# Designing a minibinder against an S26 family signal peptidase

The target is an S26 family signal peptidase from Actinomycetota.

Target sequence: MSMKPLRRFVVADQSMEPTLVDGQGLVAVRSRRARPGQLRCLEHPLRPGFWLVKRVASVDPHESGAYMTVSSDNRTIDTVDSRRFGAVPVAGSYRVSIRIPRRLM

Starting binder sequence: QLPIPPWIQIDDIEDDDEYAALLREMLSEAVAAGDWRLLWESVNGEPERAFNADAAAEAEEEEEEEEQ

Folding the sequences together gives this model.
């Protein structure tokens, strides 16, 4: 389980273009307050240790904690998101709070 | 008007996020220094690569090779 209050990420493909570009830096805060439209970094539900960056599409309450569906912003490519792996827990995910332009990385 | 340097983008930092005060303090220090790296380096731990799920399949292959 992650106990870190903040994490930093480097965007690693074009799936979130034009919102985020490959090589861009992100600083994200652990947060359970998911809302549609937020950018969040989350572990792939089937691959522990593999982090994804996606946009929250919906949030649903659940007795064990809120769940969210997520999507990729680049709708011109075939991407894997909640249409393939379903809803995921909000707990343990990180809300993107600060973006650093690639040119400064 | 927030004195935010043009070289960073700040998404919403809500007052009731668990760690909003920590992040705001770290950001304030970086802004005062004029150096985004102060913020970046203050975050504990190695940066994680954040993927699209398509790239996650390819990244899995790369990680397995690196772990040998």
């Amino acid at each position: 389980m992650s106990m870190k209050p903040l994490r930093r990420f480097v965007v690693a493909d074009q799936s979130m273009e034009p919102t985020l570009v490959d090589g861009q830096g992100l600083v994200a805060v652990r947060s359970r307050r998911a809302r549609p439209g937020q950018l969040r970094c989350l572990e792939h539900p089937l691959r522990p240790g593999f982090w994804l960056v996606k946009r929250v599409a919906s949030v649903d309450p659940h007795e064990s904690g809120a769940y969210m569906t997520v999507s990729s912003d680049n709708r011109t490519i075939d991407t894997v998101d909640s249409r393939r792996f379903g809803a995921v827990p909000v707990a343990g995910s990180y809300r993107v709070s600060i973006r650093i332009p690639r040119r400064l990385m | 008007q927030l004195p935010i340097p043009p070289w960073i983008q700040i998404d919403d930092i809500e007052d009731d996020d668990e760690y909003a005060a920590l992040l705001r303090e770290m950001l304030s220090e970086a802004v005062a220094a004029g150096d985004w790296r102060l913020l970046w380096e203050s975050v504990n731990g190695e940066p994680e690569r954040a993927f699209n799920a398509d790239a996650a399949a390819e990244a899995e292959e790369e990680e397995e090779e690196e772990e040998q």

All structures and binding effects described here are computed predictions, not measurements.

## Trial 1

Problem: What does Q9V, placing a small branched side chain in a binder loop, do to predicted binding?

Solution: It is essentially unchanged, and the starting design remains the baseline. Either residue rests against target R99 and forms a backbone hydrogen bond with it, so this contact apparently does not need glutamine. Elsewhere, binder D54 loses its packing against target T79 and its hydrogen bond to V80.

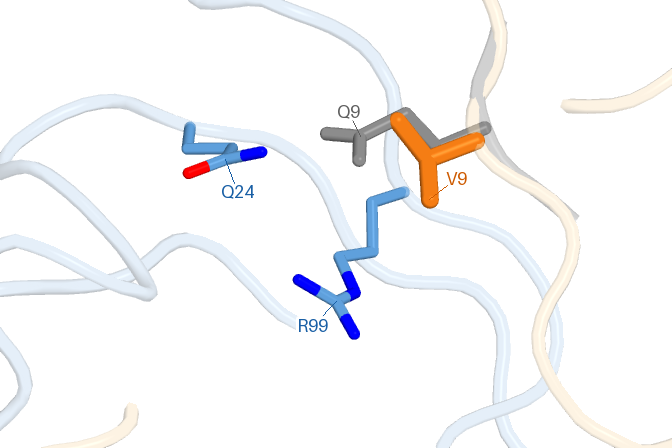
Q9V beside target Q24 and R99, with the old side chain gray, the new one orange and target residues blue. These views use one predicted model apiece and draw its polar contacts as dashes; the text goes by what most predictions agree on, which may be fewer bonds.

## Trial 2

Problem: How does the design fare with W7E, which trades a loop aromatic for an acid?

Solution: Predicted binding is improved, and W7E enters the baseline. The tryptophan lies against target L104, whereas glutamate packs against target R103 and forms a salt bridge with it. Binder P5 and I8 take over at L104, so the likely benefit is a new charge pair while the leucine stays covered.

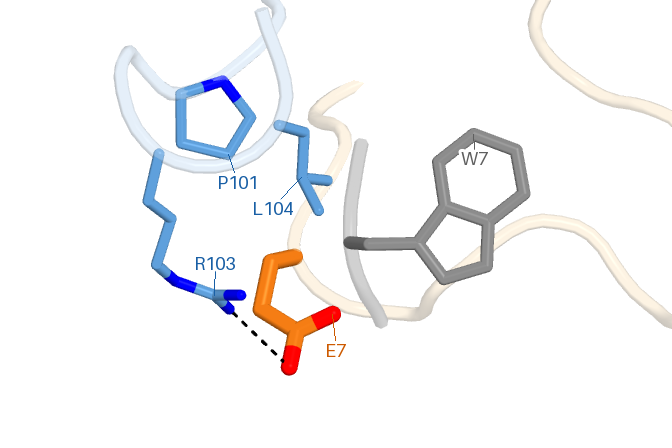
W7E with target P101, R103 and L104.

## Trial 3

Problem: What follows from A56E, an added acid in the binder's third helix?

Solution: The design ranks about the same, so the baseline stands. Alanine only grazes target D78, and glutamate finds no lasting partner. Binder E58 gains contact with target F50, to no evident benefit.

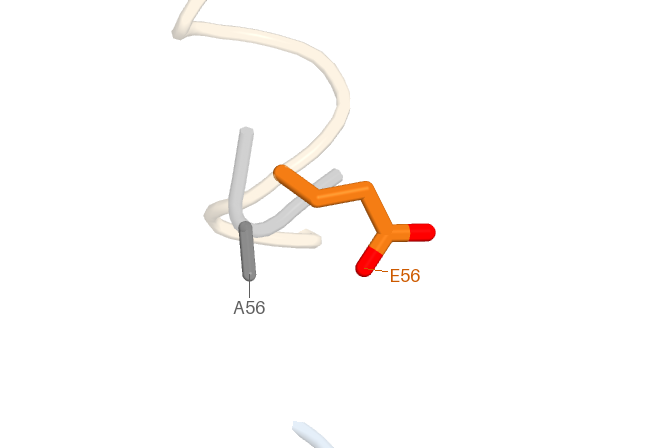
A56E, with the old binder overlaid on the new pose and no target residue near enough to draw.

## Trial 4

Problem: Does A53D, in the loop just before that helix, alter the prediction?

Solution: Predicted binding is about unchanged, and the swap is left out. Alanine brushes target D13, K54, I77 and T79, while aspartate makes a backbone hydrogen bond to D13. Bringing two acids together may offset the value of that bond.

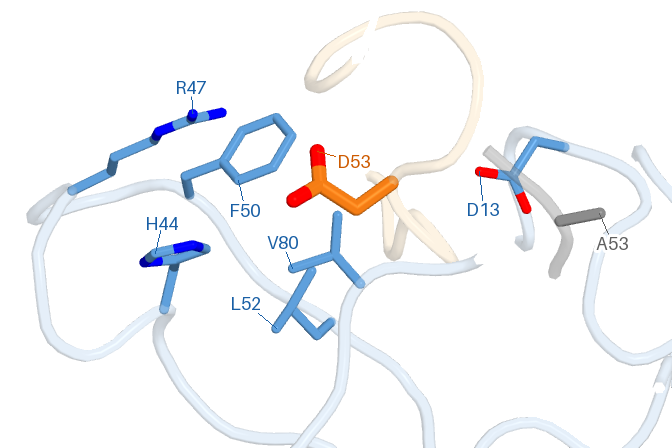
A53D, with the old binder overlaid on the new pose, among target residues including D13, R47 and F50.

## Trial 5

Problem: What happens when D12E lengthens an acidic loop side chain by one carbon?

Solution: The ranking hardly moves, and aspartate stays. The backbone hydrogen bond to target R95 survives, although packing against that arginine goes. Among other shifts, binder E18 gains a salt bridge with target R32 while binder D15 loses its own with target R35, so the changes may cancel.

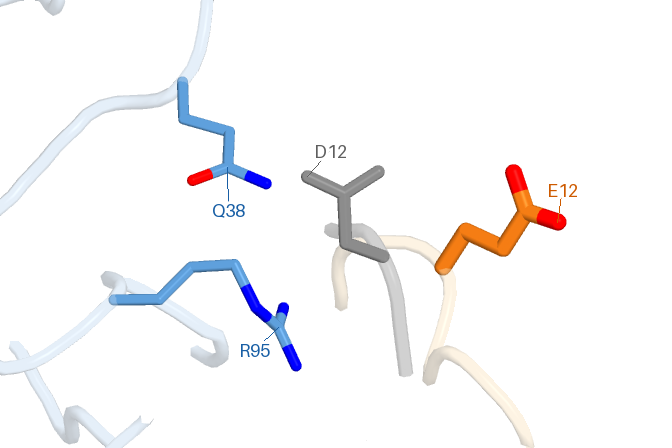
D12E near target Q38 and R95.

## Trial 6

Problem: W40D replaces an aromatic with an acid in the second helix. Where does it rank?

Solution: Far lower, and the swap is discarded. Tryptophan nestles among target R8, V10, G25, V27, I100 and M105, and makes a backbone hydrogen bond to R8. With aspartate, the complex cannot be modelled reliably, so there are no new contacts to compare. A short, charged side chain probably cannot fill this broad, mostly nonpolar site and would be costly to bury there.

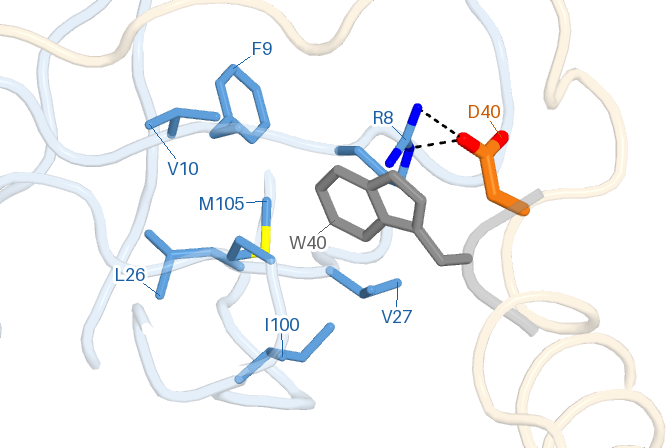
W40D amid target R8, F9, V10, L26, V27, I100 and M105.

## Trial 7

Problem: I8L+W36F reshapes a loop side chain and shrinks an aromatic in the second helix. What is the result?

Solution: Predicted binding is reduced, and neither swap is kept. Binder position 8 shifts from target L104 to I98 and I100. Binder W36 touches target I100 and L104, but phenylalanine holds no stable contact, and binder P5 also leaves L104. Uncovering that leucine may be the cost, though neither swap can be blamed alone.

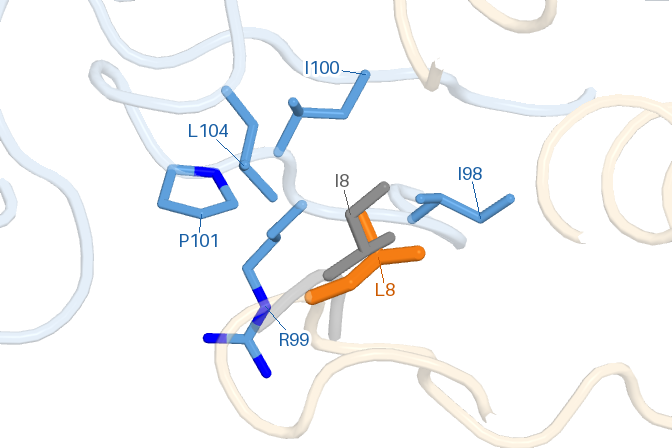
I8L with target I98, R99, I100, P101 and L104.

## Trial 8

Problem: How does Q9V+A20D, combining the loop valine with an acid in the first helix, compare with the baseline?

Solution: It ranks higher, and both swaps are carried forward. Valine preserves glutamine's contacts with target R99. Binder A20 scarcely reaches target V29 and R95, whereas aspartate forms a salt bridge with R95. Since Q9V alone is neutral on the starting design, this bridge is the likelier cause, although A20D is not tested by itself.

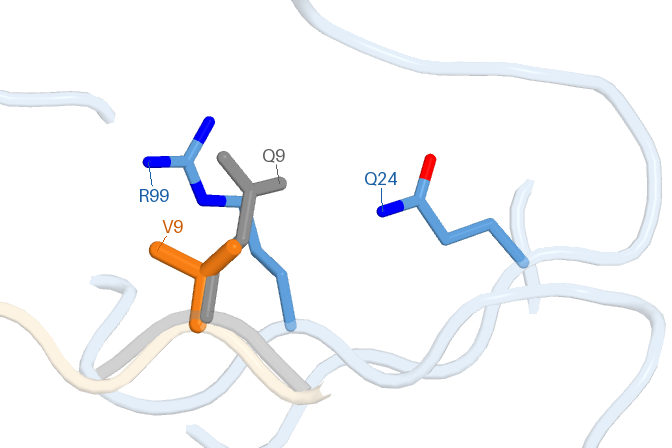
Q9V next to target Q24 and R99.

## Trial 9

Problem: D11Y+F51V adds a ring to a loop and removes one from the binder's strand. How does the prediction respond?

Solution: Predicted binding is sharply reduced, so the baseline holds. Tyrosine keeps the backbone pairing with target S97 and adds packing, but the salt bridge to target R99 becomes a hydrogen bond. At binder position 51, valine retains contact with target F50 and W51 while losing the packing against A12 and the backbone bond with V53. The lost charge pair, the shorter strand pairing or both could be responsible.

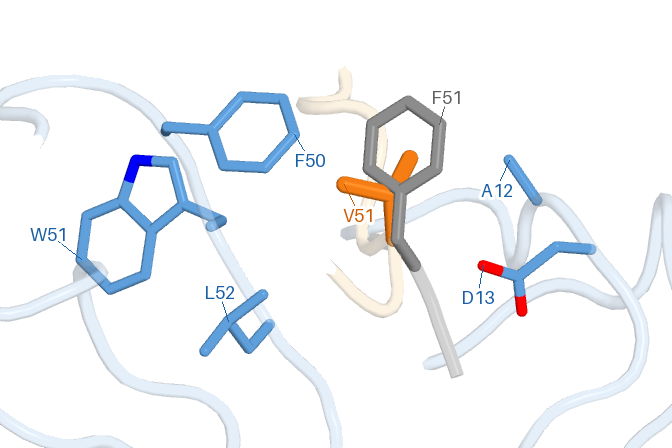
F51V with target A12, D13, F50, W51 and L52.

## Trial 10

Problem: What comes of E63W, a large aromatic in the third helix?

Solution: The design ranks lower, and glutamate is retained. Neither side chain has a persistent target contact, so local contacts do not explain the result. Farther away, binder A53 loses a backbone hydrogen bond to target D13, but binder M26 and W36 gain packing.

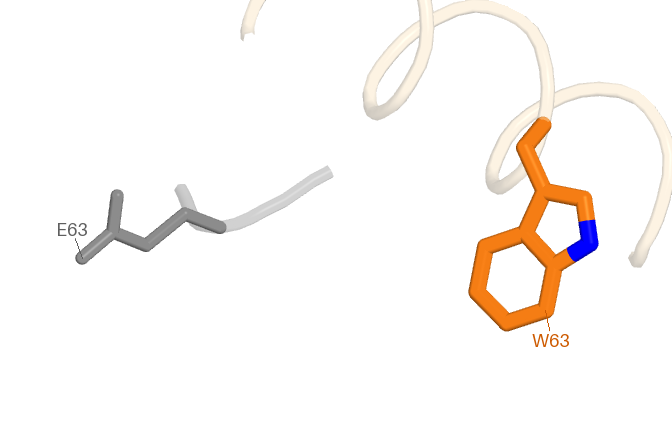
E63W, with the old binder superimposed on the new pose and no target residue within drawing range.

## Trial 11

Problem: How does P47D, which puts an acid in the loop leading into the strand, affect predicted binding?

Solution: It is reduced, and the swap is dropped. Proline sits against target R8, while aspartate forms a salt bridge with R8 and touches target V10. Its binder neighbour E48, however, loses contact with target W51. Proline's rigidity may position the strand, which could matter more than an extra charge pair.

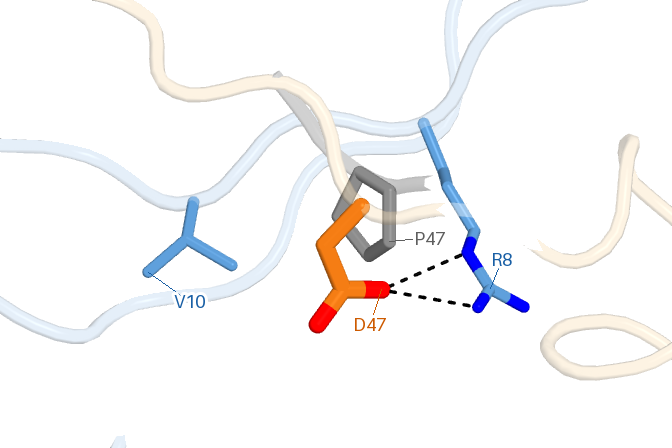
P47D beside target R8 and V10.

## Trial 12

Problem: N52G removes the side chain just after the strand. Where does that leave the design?

Solution: It ranks higher and becomes the baseline. Both residues make backbone hydrogen bonds to target D13 and K54. Glycine gives up packing against target V53 but adds a backbone bond with V80, and binder A53 settles against target D13. Glycine's wider range of backbone angles plausibly permits a closer fit, even though binder D54 now approaches the similarly charged target D78.

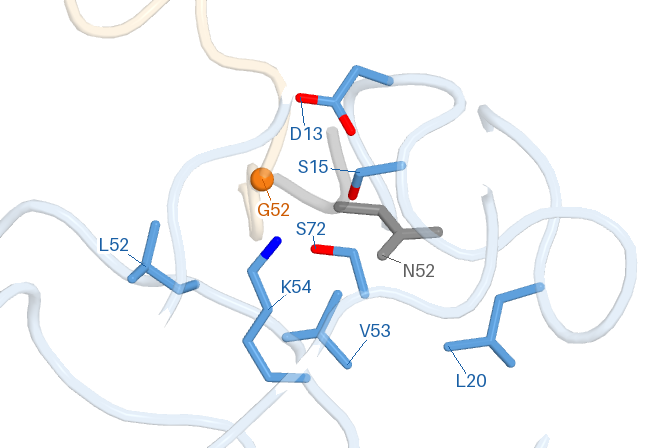
N52G among target residues including D13, V53 and K54.

## Trial 13

Problem: What happens when E14D shortens an acidic loop side chain by one carbon?

Solution: Predicted binding is improved, and the baseline takes up the swap. Glutamate has no consistent partner, but aspartate packs against target R33 and forms salt bridges with R33 and R35. Binder D15 loses its bridge to R35, while binder D12 gains a backbone hydrogen bond to target S97. The charge is the same, so better placement is the probable reason.

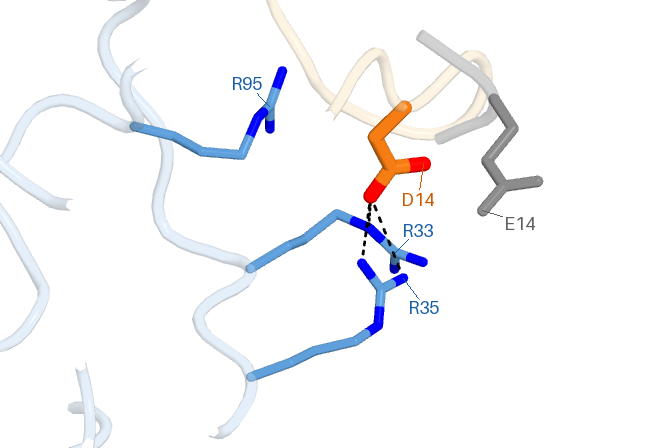
E14D with target R33, R35 and R95.

## Trial 14

Problem: D54E+E60A lengthens one acid and removes another in the third helix. What is the net effect?

Solution: Predicted binding is roughly unchanged, and neither swap is adopted. At binder position 54, glutamate keeps contact with target D78, V80 and R84, shedding both the close charge repulsion with D78 and the packing against T79. At position 60, alanine still touches target F50 but loses the salt bridge to target R47. Binder E61 picks up that arginine, which may compensate.

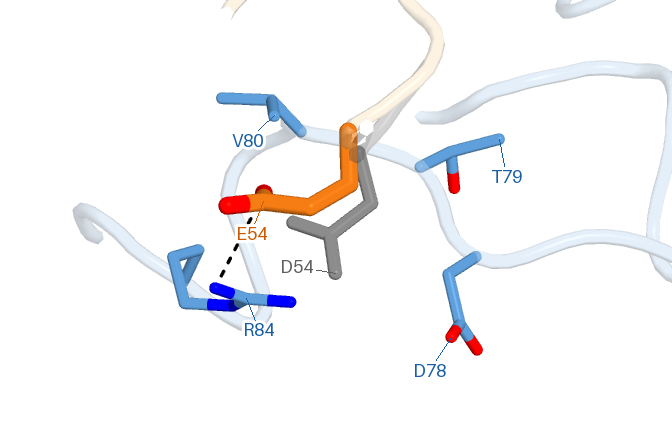
D54E with target D78, T79, V80 and R84.

## Trial 15

Problem: How does G52N, returning asparagine to the loop after the strand, rank against the present baseline?

Solution: It ranks lower, so glycine stays. Asparagine keeps the backbone hydrogen bond to target K54 but loses those to D13 and V80, and binder D54 loses its salt bridge with target R84. This supports the inference that the loop fits better without a side chain here.

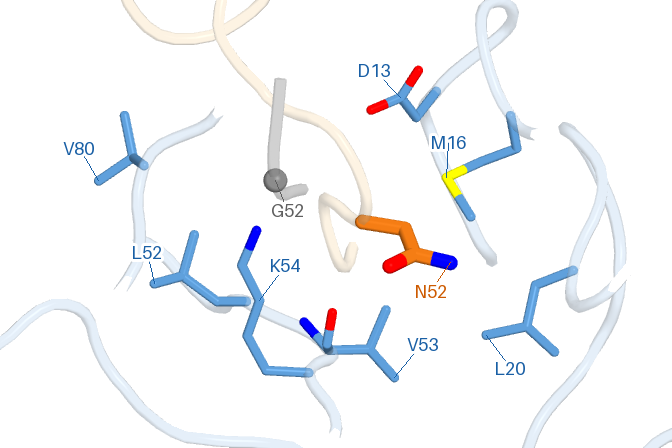
G52N among target residues including D13, K54 and V80.

## Trial 16

Problem: I8E exchanges a nonpolar loop residue for an acid. What does it do?

Solution: Predicted binding is greatly reduced, and isoleucine remains. It packs against target I100 and L104, whereas glutamate makes no lasting contact. Its neighbours let go too: binder P5 leaves L104, binder E7 loses its salt bridge with target R103, and binder V9 loses its backbone bond with target R99. Isoleucine seems to anchor this whole stretch on a nonpolar patch that suits a charge poorly.

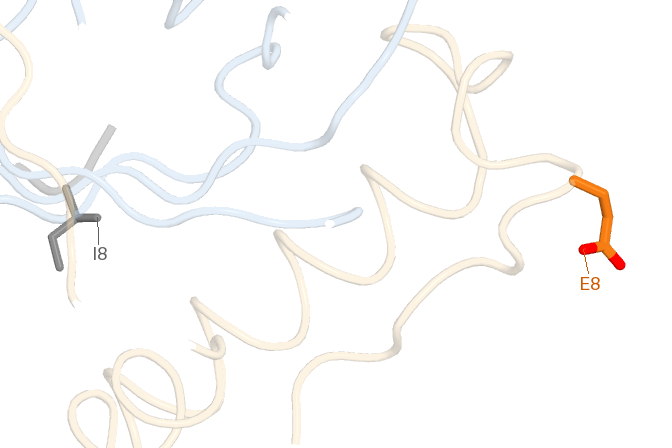
I8E, with the old binder overlaid on the new pose and no target residue close enough to show.

## Trial 17

Problem: Does E64D, a shorter acid in the third helix, change the ranking?

Solution: It stays about level, and the baseline is kept. Glutamate forms a salt bridge with target R47, while aspartate has no regular partner. That bridge apparently contributes little, perhaps because binder E60 also pairs with this arginine.

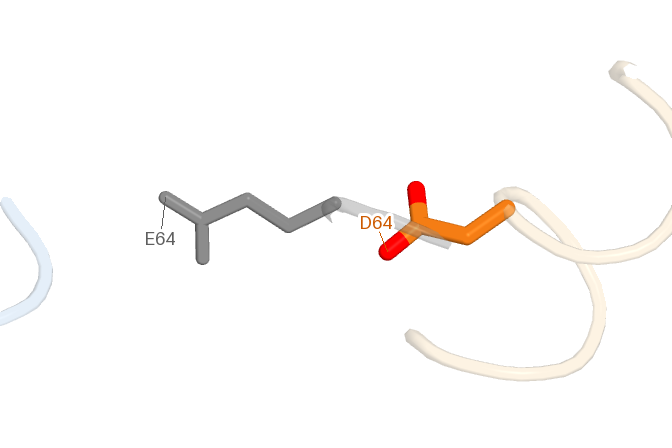
E64D, with the old binder superimposed on the new pose and no target residue near enough to appear.

## What this target wants from a binder

The best design carries W7E+Q9V+E14D+A20D+N52G. It ranks far higher than the start, and its interface is predicted with confidence.

Final binder sequence: QLPIPPEIVIDDIDDDDEYDALLREMLSEAVAAGDWRLLWESVNGEPERAFGADAAAEAEEEEEEEEQ

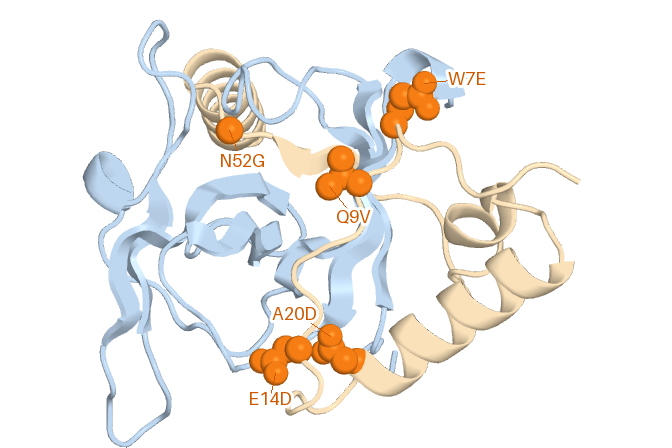
The whole final complex, with the target pale blue, the binder pale orange and side chains that differ from the start as orange spheres.

The predictions favor nonpolar anchors: tryptophan at binder position 40, against target V10, V27, I100 and M105, and isoleucine at position 8, against target I100 and L104. Around these, they favor well-placed acids, with binder E7 facing target R103, binder D14 facing target R33 and R35, and probably binder D20 facing target R95.

Backbone hydrogen bonds carry much of the remaining modelled interface, through binder positions 9, 11, 48, 50 and 51. Position 9 accepts glutamine or valine, while the strand does best with proline before it at 47 and glycine after it at 52.

The predictions argue against acids at binder positions 8, 40 and 47, tryptophan at 63, and the combinations I8L+W36F and D11Y+F51V. Rearranging acids along the third helix brings no computed gain. On this arginine-rich surface, negative charge is favored where it reaches a partner while preserving the nonpolar anchors and the backbone fit.